Side-chain edits to an antibody against a DUF6440 protein

The target is a bacterial DUF6440 domain-containing protein, possibly just one domain of it. The site is a group of strands and adjoining loops, bound by the variable domains of an antibody heavy chain (HC) and light chain (LC).

Target sequence: MFGNKKNSDGDRFIVTYQQGTLQQIKVIVDKKTGVNYLFTINGYGGGLTVLLDREGKPVITSTVDNSSY

Starting design: VH: QVQLVQSGAEVKETGESLNISCKVSGNTSTKKFISWVRQMPGNGLEWMGRIFPLVSVTNYRPSFQGHVTISADKSTSTAYLQWRSLKASDTAMYYCARAGYGPSPDTGKPELDMIWGQGTMVTVSS VL: EIVMTQSPLTLPVTPGAPASISCRSSQSVVDSNGNNYLDWYLQKPGQSPQLLIYLASKRASGVPDRFSGSGSGTDFTLKISRVEAEDVGVYYCMQLIDYFDFGQGTRLEIK

Backbone model:
């Protein structure tokens, strides 16, 4: 790696909530930042956006800690 | 110009593991689904599952859940279909396909963009 | 699982004649916005499948305008206004409202 820290995308994003089958809504947490994302699936369409609280700020999972990396 | 290039034909025995690949060349967007479709000899098409590579979200047909694993490597723009233990009934042609919406060059409105790989023949003998 | 039933299973056609293939789903493939989640595919001999029609009636890029799709709910039709020799192959419908299910296929043959 060109001076960058090693990063594994396979372990980084986790699904913490989902509903539906092929028309799905999922919440995905980035373990490195704690940022929550809303992921939607509709047929061939996939959409990803930051999950916001009522004040318009990103929802943060405060227990995400990757100091052991 | 986008192409999906699949790994070569495989001849295996029951119980062996296998990993076949589907490499995207050209426009390598990670915001389009890559699906795997099976066609057993003399039979029709059967959707197995898909992956959205950007965040590694997978969907499986329930009959394939636990038997196969679909994955993707964004750095090489390659999707994989993997078996831990092959069965004789896994003998089939396997296709990958990439599908998703993008702007039409003529109108700028969303249109479905779909491209198929050439297929990988897998033969499993006992 | 949504069962997709095609008819006819074999369709011999004289070159230049029209052709019509029916696809019936066991459940509605319409979402709450009225979109019909129904694709049509062609698999020519020795080739990978190719998309012809999506959302029941929208022609995929590069597909000739002699191909058209219609229908809604549970009953869908693919029409070819003038069959050409290059149209030979197996035609599949597929639903994508709940997982993905293909029909059993319709083999179009030149007679």
């Amino acid at each position: 790696m060109f001076g960058n820290k090693k990063n594994s995308d396979g372990d980084r994003f986790i699904v913490t909530y989902q509903q539906g089958t092929l028309q799905q809504i999922k919440v995905i947490v980035d373990k490195k930042t704690g940022v929550n994302y809303l992921f939607t699936i509709n047929g061939y369409g996939g959409g990803l956006t930051v999950l916001l609280d009522r004040e318009g700020k990103p929802v943060i999972t405060s227990t995400v800690d990757n100091s052991s990396y | 110009q986008v192409q999906l290039v699949q790994s070569g034909a495989e001849v295996k025995e029951t119980g062996e593991s296998l990993n076949i690949s589907c490499k995207v060349s050209g426009n390598t967007s990670t915001k389009k689904f890559i699906s795997w479709v099976r066609q057993m000899p003399g039979n029709g098409l059967e959707w197995m599952g898909r992956i959205f590579p950007l965040v590694s979200v997978t969907n499986y047909r329930p009959s394939f859940q636990g038997h196969v694993t679909i994955s993707a490597d964004k750095s090489t723009s390659t999707a994989y279909l993997q078996w831990r233990s092959l069965k004789a009934s896994d003998t089939a042609m396997y296709y990958c396909a990439r599908a998703g919406y993008g702007p039409s060059p003529d109108t700028g409105k969303p249109e479905l963009d779909m491209i198929w790989g050439q297929g990988t023949m897998v033969t499993v003998s006992s | 699982e949504i069962v997709m039933t095609q008819s006819p299973l074999t369709l011999p056609v004289t070159p230049g004649a029209p052709a019509s293939i029916s696809c019936r789903s066991s459940q509605s493939v319409v979402d709450s916005n009225g979109n019909n989640y129904l694709d049509w595919y062609l698999q020519k001999p020795g080739q990978s499948p190719q998309l012809l029609i999506y959302l029941a009636s929208k022609r995929a890029s590069g597909v000739p305008d002699r191909f058209s799709g219609s229908g809604s709910g549970t009953d869908f039709t693919l029409k070819i206004s003038r069959v050409e020799a290059e149209d030979v192959g197996v035609y599949y419908c597929m639903q994508l409202i709940d997982y993905f299910d293909f029909g059993q296929g319709t083999r179009l043959e030149i007679k």

Numbering is sequential along each chain. The target's strands present F13, I28, F39, I41 and L48 alongside the polar K26 and N42, and its loops supply L22, Q23, G43 and Y44. All structures and binding outcomes here are computed predictions, with no experiment behind them.

Trial 1 changes L to R at position 54 in CDR-H2, where leucine rests against target L48. The edit is predicted to improve binding and becomes the running best. Arginine keeps the same contact, plausibly through its hydrocarbon stem, so the contacts do not explain the gain.

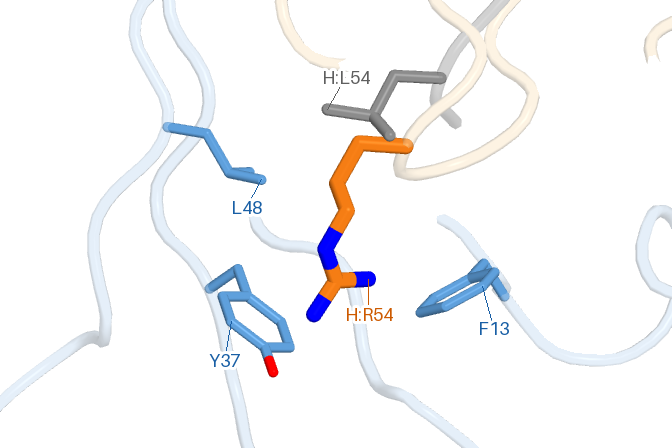
HC L to R at position 54 beside target F13, Y37 and L48, with old side chains gray, new ones orange and the target blue throughout the close-ups. These views use one predicted model apiece and draw its polar contacts as dashes; the text goes by what most predictions agree on, which may be fewer bonds.

Trial 2 changes V to D at HC position 57 and Y to K at LC position 37. The valine touches target F39; the tyrosine hydrogen-bonds to N42 and lies against G43. The predicted effect is positive, and both edits join the running best. HC D57 retains F39 and forms a salt bridge with target K26, while LC K37 keeps a bond to N42, now joined by LC D31. Charge pairing may help, though neither edit is isolated.

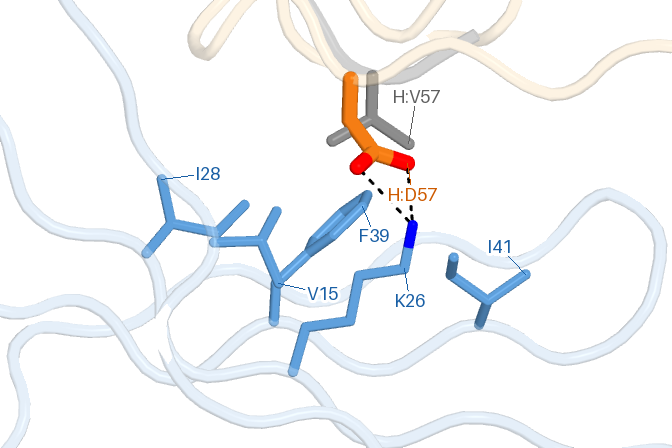
HC V to D at position 57, with target K26, F39 and I41.

Trial 3 changes F to Y at position 100 in CDR-L3, whose ring meets target Y44. This is predicted to weaken binding. Tyrosine hydrogen-bonds to the target's G43 backbone, but the antibody shifts and HC F33, A99 and M114 lose Y44. In this setting, the new bond apparently costs more packing than it repays.

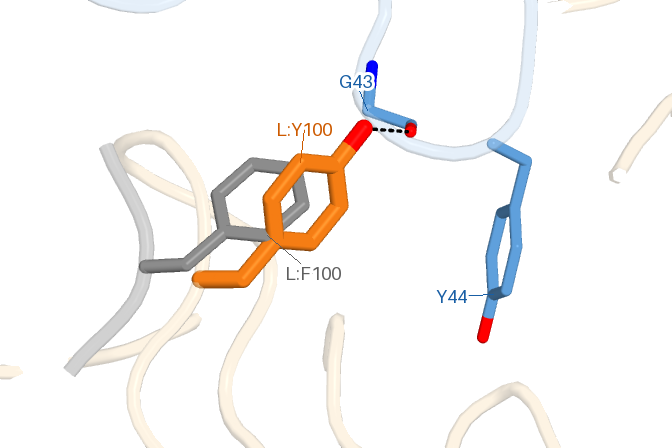
LC F to Y at position 100, with target G43 and Y44.

In trial 4 the edit is V to I at HC position 55, which sits among target F13, I28 and L48. The predicted loss is large. Isoleucine keeps these neighbors and adds F39, while HC F52 loses target G46. The extra carbon may crowd a snug hydrophobic patch.

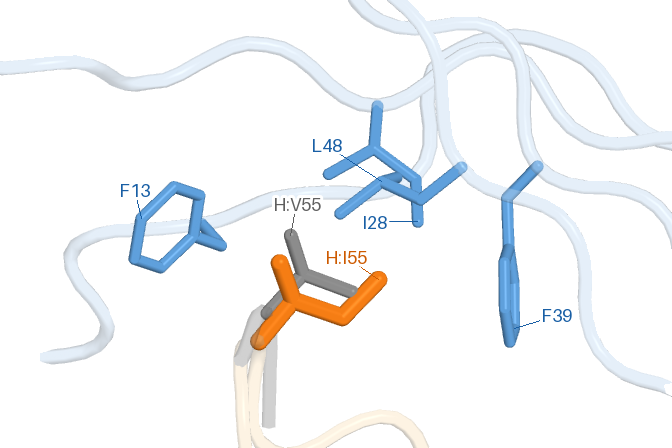
HC V to I at position 55, with target F13, I28, F39 and L48.

Trial 5 combines D to N at HC position 57, the partner of target K26, with Y to M at HC position 101, which covers Y44 and G45. The pair is predicted to impair binding. Asparagine keeps F39 but cannot form the salt bridge, and methionine finds no lasting contact. Either could be responsible.

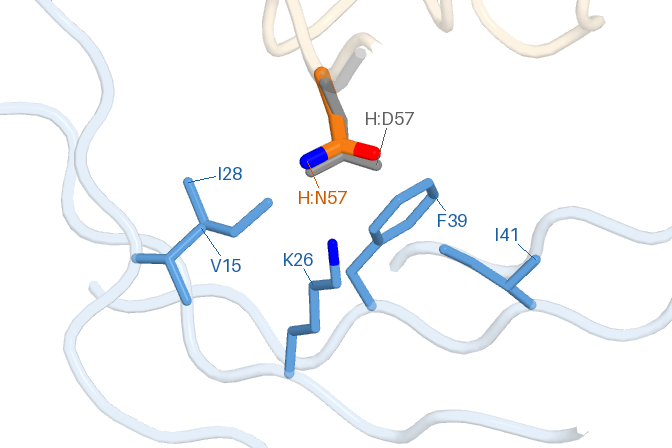
HC D to N at position 57, with target K26, F39 and I41.

Trial 6 changes K to M at position 37 in CDR-L1, where lysine hydrogen-bonds to target N42. Predicted binding is essentially unchanged, and lysine stays. Methionine leans on N42 instead, suggesting that a slender, flexible side chain serves with or without a charge.

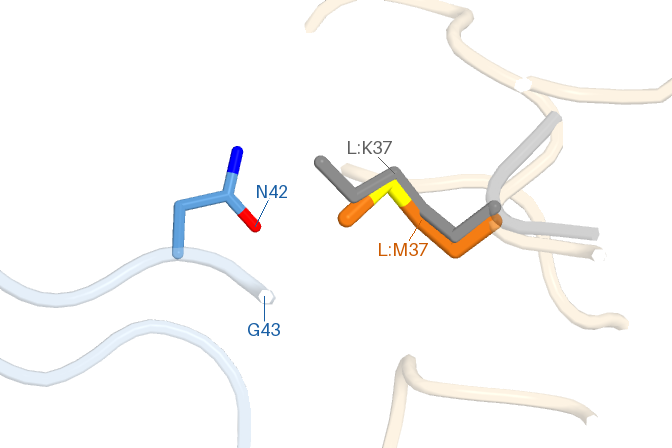
LC K to M at position 37, with target N42 and G43.

Trial 7 changes N to Q at HC position 59, which grazes target Q24 and K26, and G to V at HC position 100, which grazes Y44. The predicted effect is strongly negative. Glutamine bonds to Q24, but valine makes no stable contact and the antibody moves. LC D31 and K37 lose their bonds to N42, and HC R50 nears the similarly charged target K26. The added bulk may displace the binder.

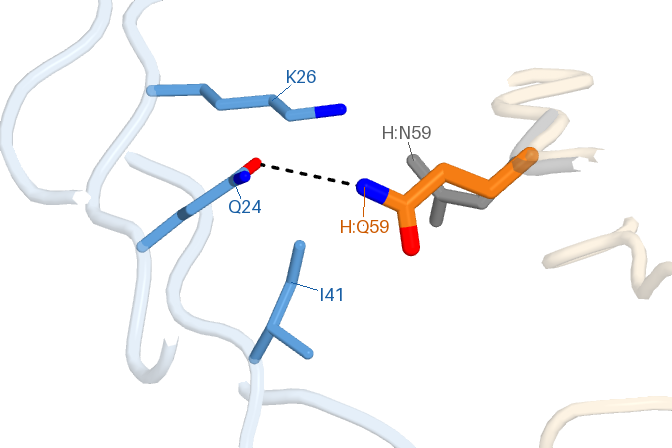
HC N to Q at position 59, with target Q24, K26 and I41.

Trial 8 pairs S to G at HC position 56, at the edge of target F13, with F to W at LC position 100, against Y44. Binding is predicted to weaken sharply, and no reliable arrangement of the complex emerges. Tryptophan may be too large, or glycine may loosen CDR-H2.

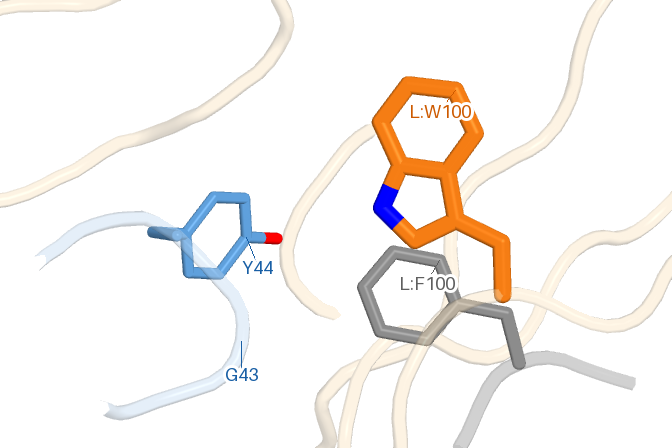
LC F to W at position 100, with target G43 and Y44.

Trial 9 changes F to V at HC position 33, which spans target F39, I41, Y44 and G46, and N to Y at LC position 33, which brushes Q23 and N42. The result is a predicted loss. Valine reaches only Y44, and tyrosine remains peripheral. Losing the broad ring is a likely cause, though it is not tested alone.

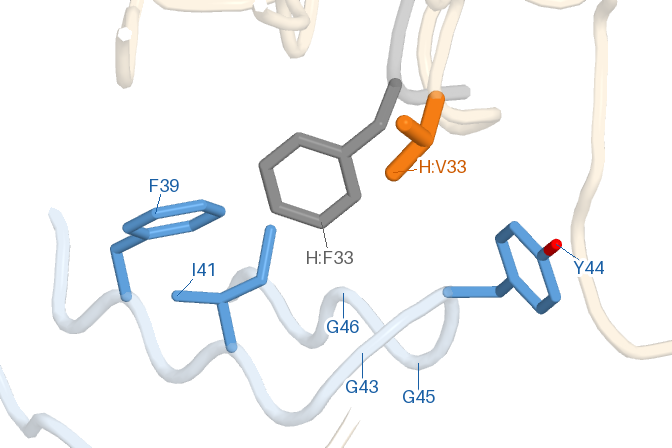
HC F to V at position 33, with target F39, I41, Y44 and G46.

Trial 10 changes R to L at HC position 54, next to target L48. The reversion is predicted to impair binding. Leucine still meets L48, but HC F52 no longer does, so arginine may help by positioning its neighbors.

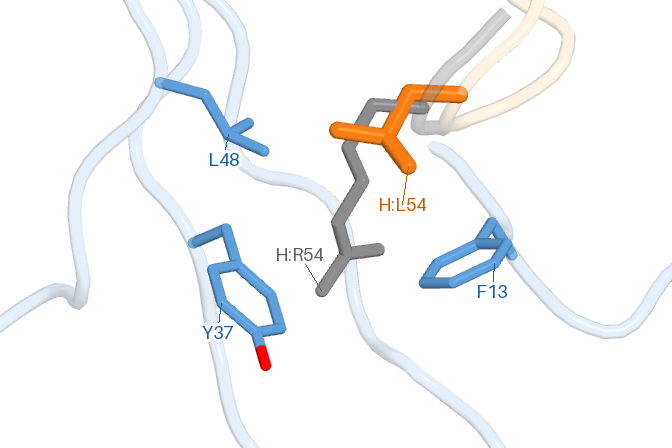
HC R to L at position 54, with target F13, Y37 and L48.

Trial 11 combines K to M at LC position 37, bonded to target N42, with I to L at LC position 97, against L22. The predicted effect is about neutral, and neither edit is kept. Methionine packs against N42 and leucine against L22, suggesting some tolerance at both positions.

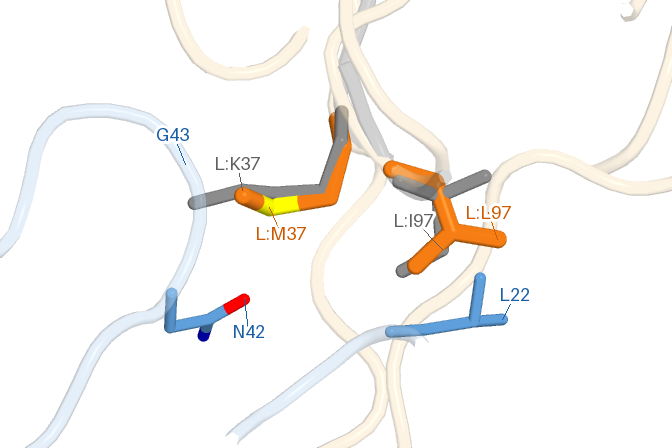
LC K to M at position 37 and I to L at position 97, with target L22, N42 and G43.

Trial 12 changes N to G at HC position 59, near target Q24 and K26, and L to R at LC position 96, which lies on G43 and Y44. A large loss is predicted, with no dependable binding geometry. Arginine may bring an unpaired charge into the packing around Y44.

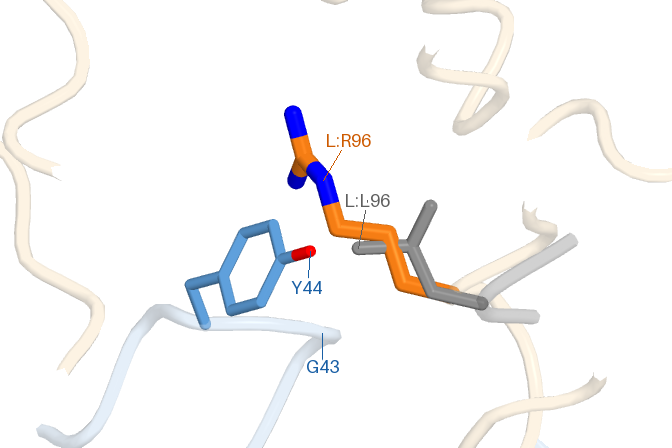
LC L to R at position 96, overlaid on the earlier design's pose, with target G43 and Y44.

Trial 13 again changes L to R at LC position 96, beside target G43 and Y44, now with D to V at LC position 31, which bonds to N42. The pair is predicted to impair binding severely, and the antibody's placement is again uncertain. Suspicion falls on the shared arginine, although valine also cannot make aspartate's bond.

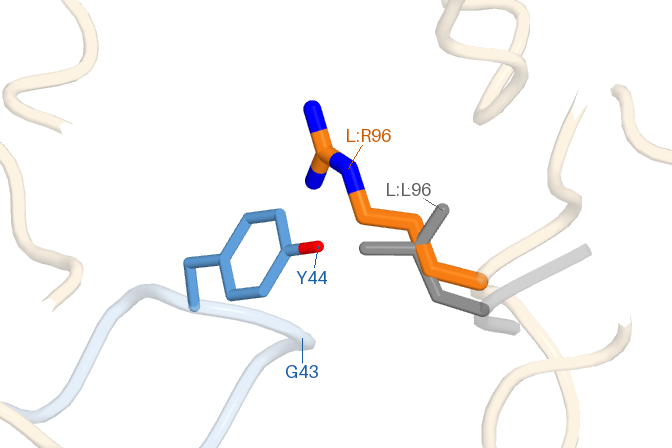
LC L to R at position 96, with target G43 and Y44.

Trial 14 changes R to L at HC position 54, on target L48, and K to Y at LC position 37, bonded to N42. The predicted loss is large. Leucine retains L48, but tyrosine touches only G43, and LC D31 also loses N42. Since the HC edit alone costs less, tyrosine probably adds to the penalty by disturbing the contacts around N42.

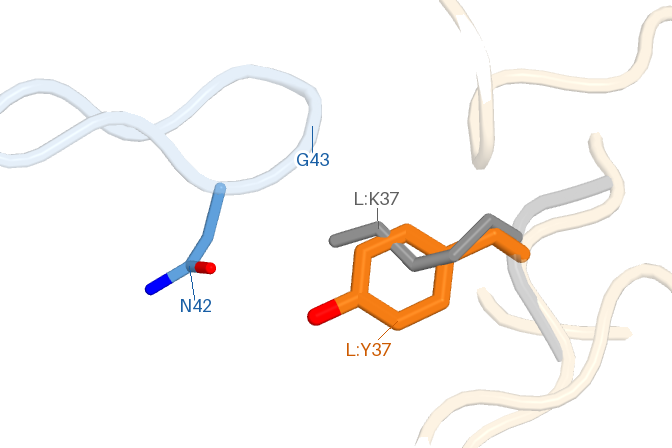
LC K to Y at position 37, with target N42 and G43.

Trial 15 changes R to L at HC position 50, which bonds to the target's G43 backbone, and Y to N at HC position 101, over Y44 and G45. The predicted effect is strongly negative, leaving no trustworthy model of the complex. Removing both a hydrogen-bond donor and an aromatic surface may leave this loop poorly held.

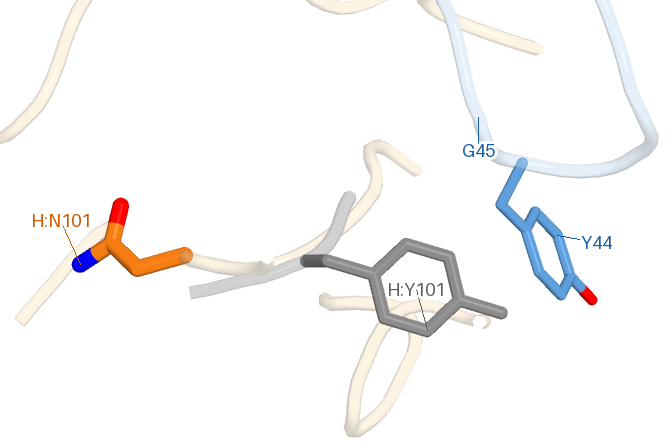
HC Y to N at position 101, overlaid on the earlier design's pose, with target Y44 and G45.

Trial 16 changes N to L at HC position 59, bordering target Q24 and K26, and M to P at HC position 114, against Y44. Binding is predicted to weaken greatly, and the binder finds no convincing placement. Proline could distort the base of CDR-H3, and leucine may suit its polar neighbors poorly.

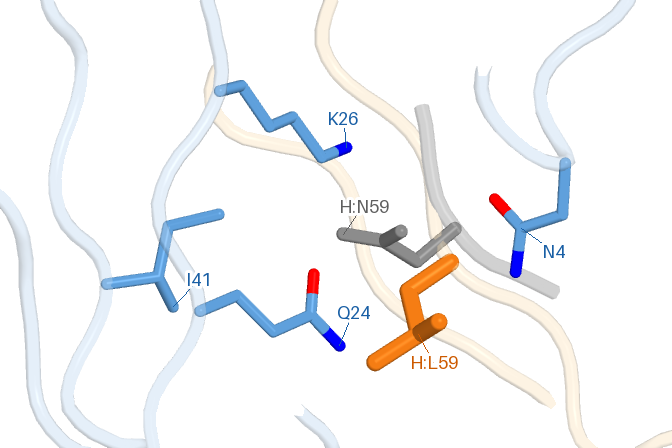
HC N to L at position 59, with target Q24, K26 and I41.

Trial 17 changes D to G at LC position 98, against target L22, and F to Y at LC position 100, against Y44. The pair is predicted to strengthen binding and becomes the running best. Glycine only skims L22, while tyrosine bonds to the G43 backbone and keeps Y44. Given the predicted loss with tyrosine alone, glycine may let CDR-L3 accommodate it, or may help by removing a charge beside L22.

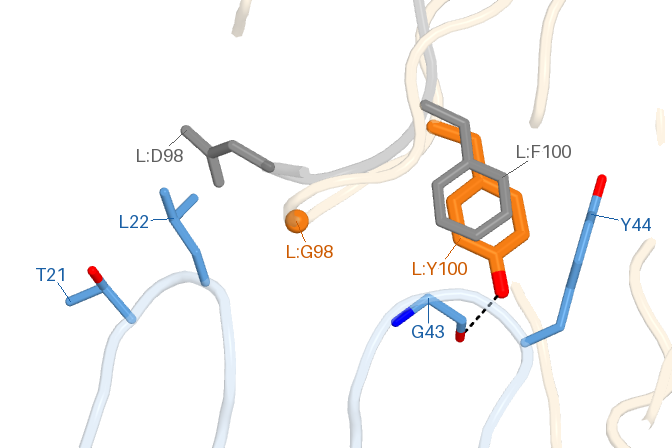
LC D to G at position 98 and F to Y at position 100, with target T21, L22, G43 and Y44.

This design is the best overall, with a confidently modelled interface and a large predicted gain over the start. It carries R54 and D57 in the HC, and K37, G98 and Y100 in the LC.

Final design: VH: QVQLVQSGAEVKETGESLNISCKVSGNTSTKKFISWVRQMPGNGLEWMGRIFPRVSDTNYRPSFQGHVTISADKSTSTAYLQWRSLKASDTAMYYCARAGYGPSPDTGKPELDMIWGQGTMVTVSS VL: EIVMTQSPLTLPVTPGAPASISCRSSQSVVDSNGNNKLDWYLQKPGQSPQLLIYLASKRASGVPDRFSGSGSGTDFTLKISRVEAEDVGVYYCMQLIGYYDFGQGTRLEIK

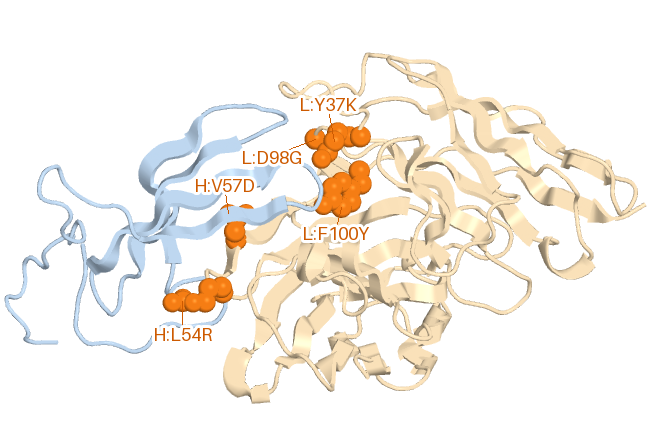
The final complex, target pale blue and binder pale orange, with side chains that differ from the start as orange spheres.

The predictions favor a binder that encloses target Y44. HC F33, A99, Y101, L112 and M114 pack around it with LC L96, while LC D39 and Y41 provide hydrogen bonds. Tyrosine at LC position 100 adds a bond to the G43 backbone, but is favored only alongside LC G98. Across the strands, the preferred set is aromatic HC F33 and F52, compact HC V55, acidic HC D57 opposite target K26, and HC R54, which in the final model also bonds to target Y37. Target N42 suits LC D31 together with lysine or methionine at LC position 37.

The predictions disfavor isoleucine at HC position 55 and leucine at HC position 54. On the weaker evidence of paired edits, they also discourage removing the rings at HC positions 33 and 101, replacing HC N59, and placing arginine, tryptophan or proline against target Y44. A new contact appears worthwhile only when the surrounding packing survives.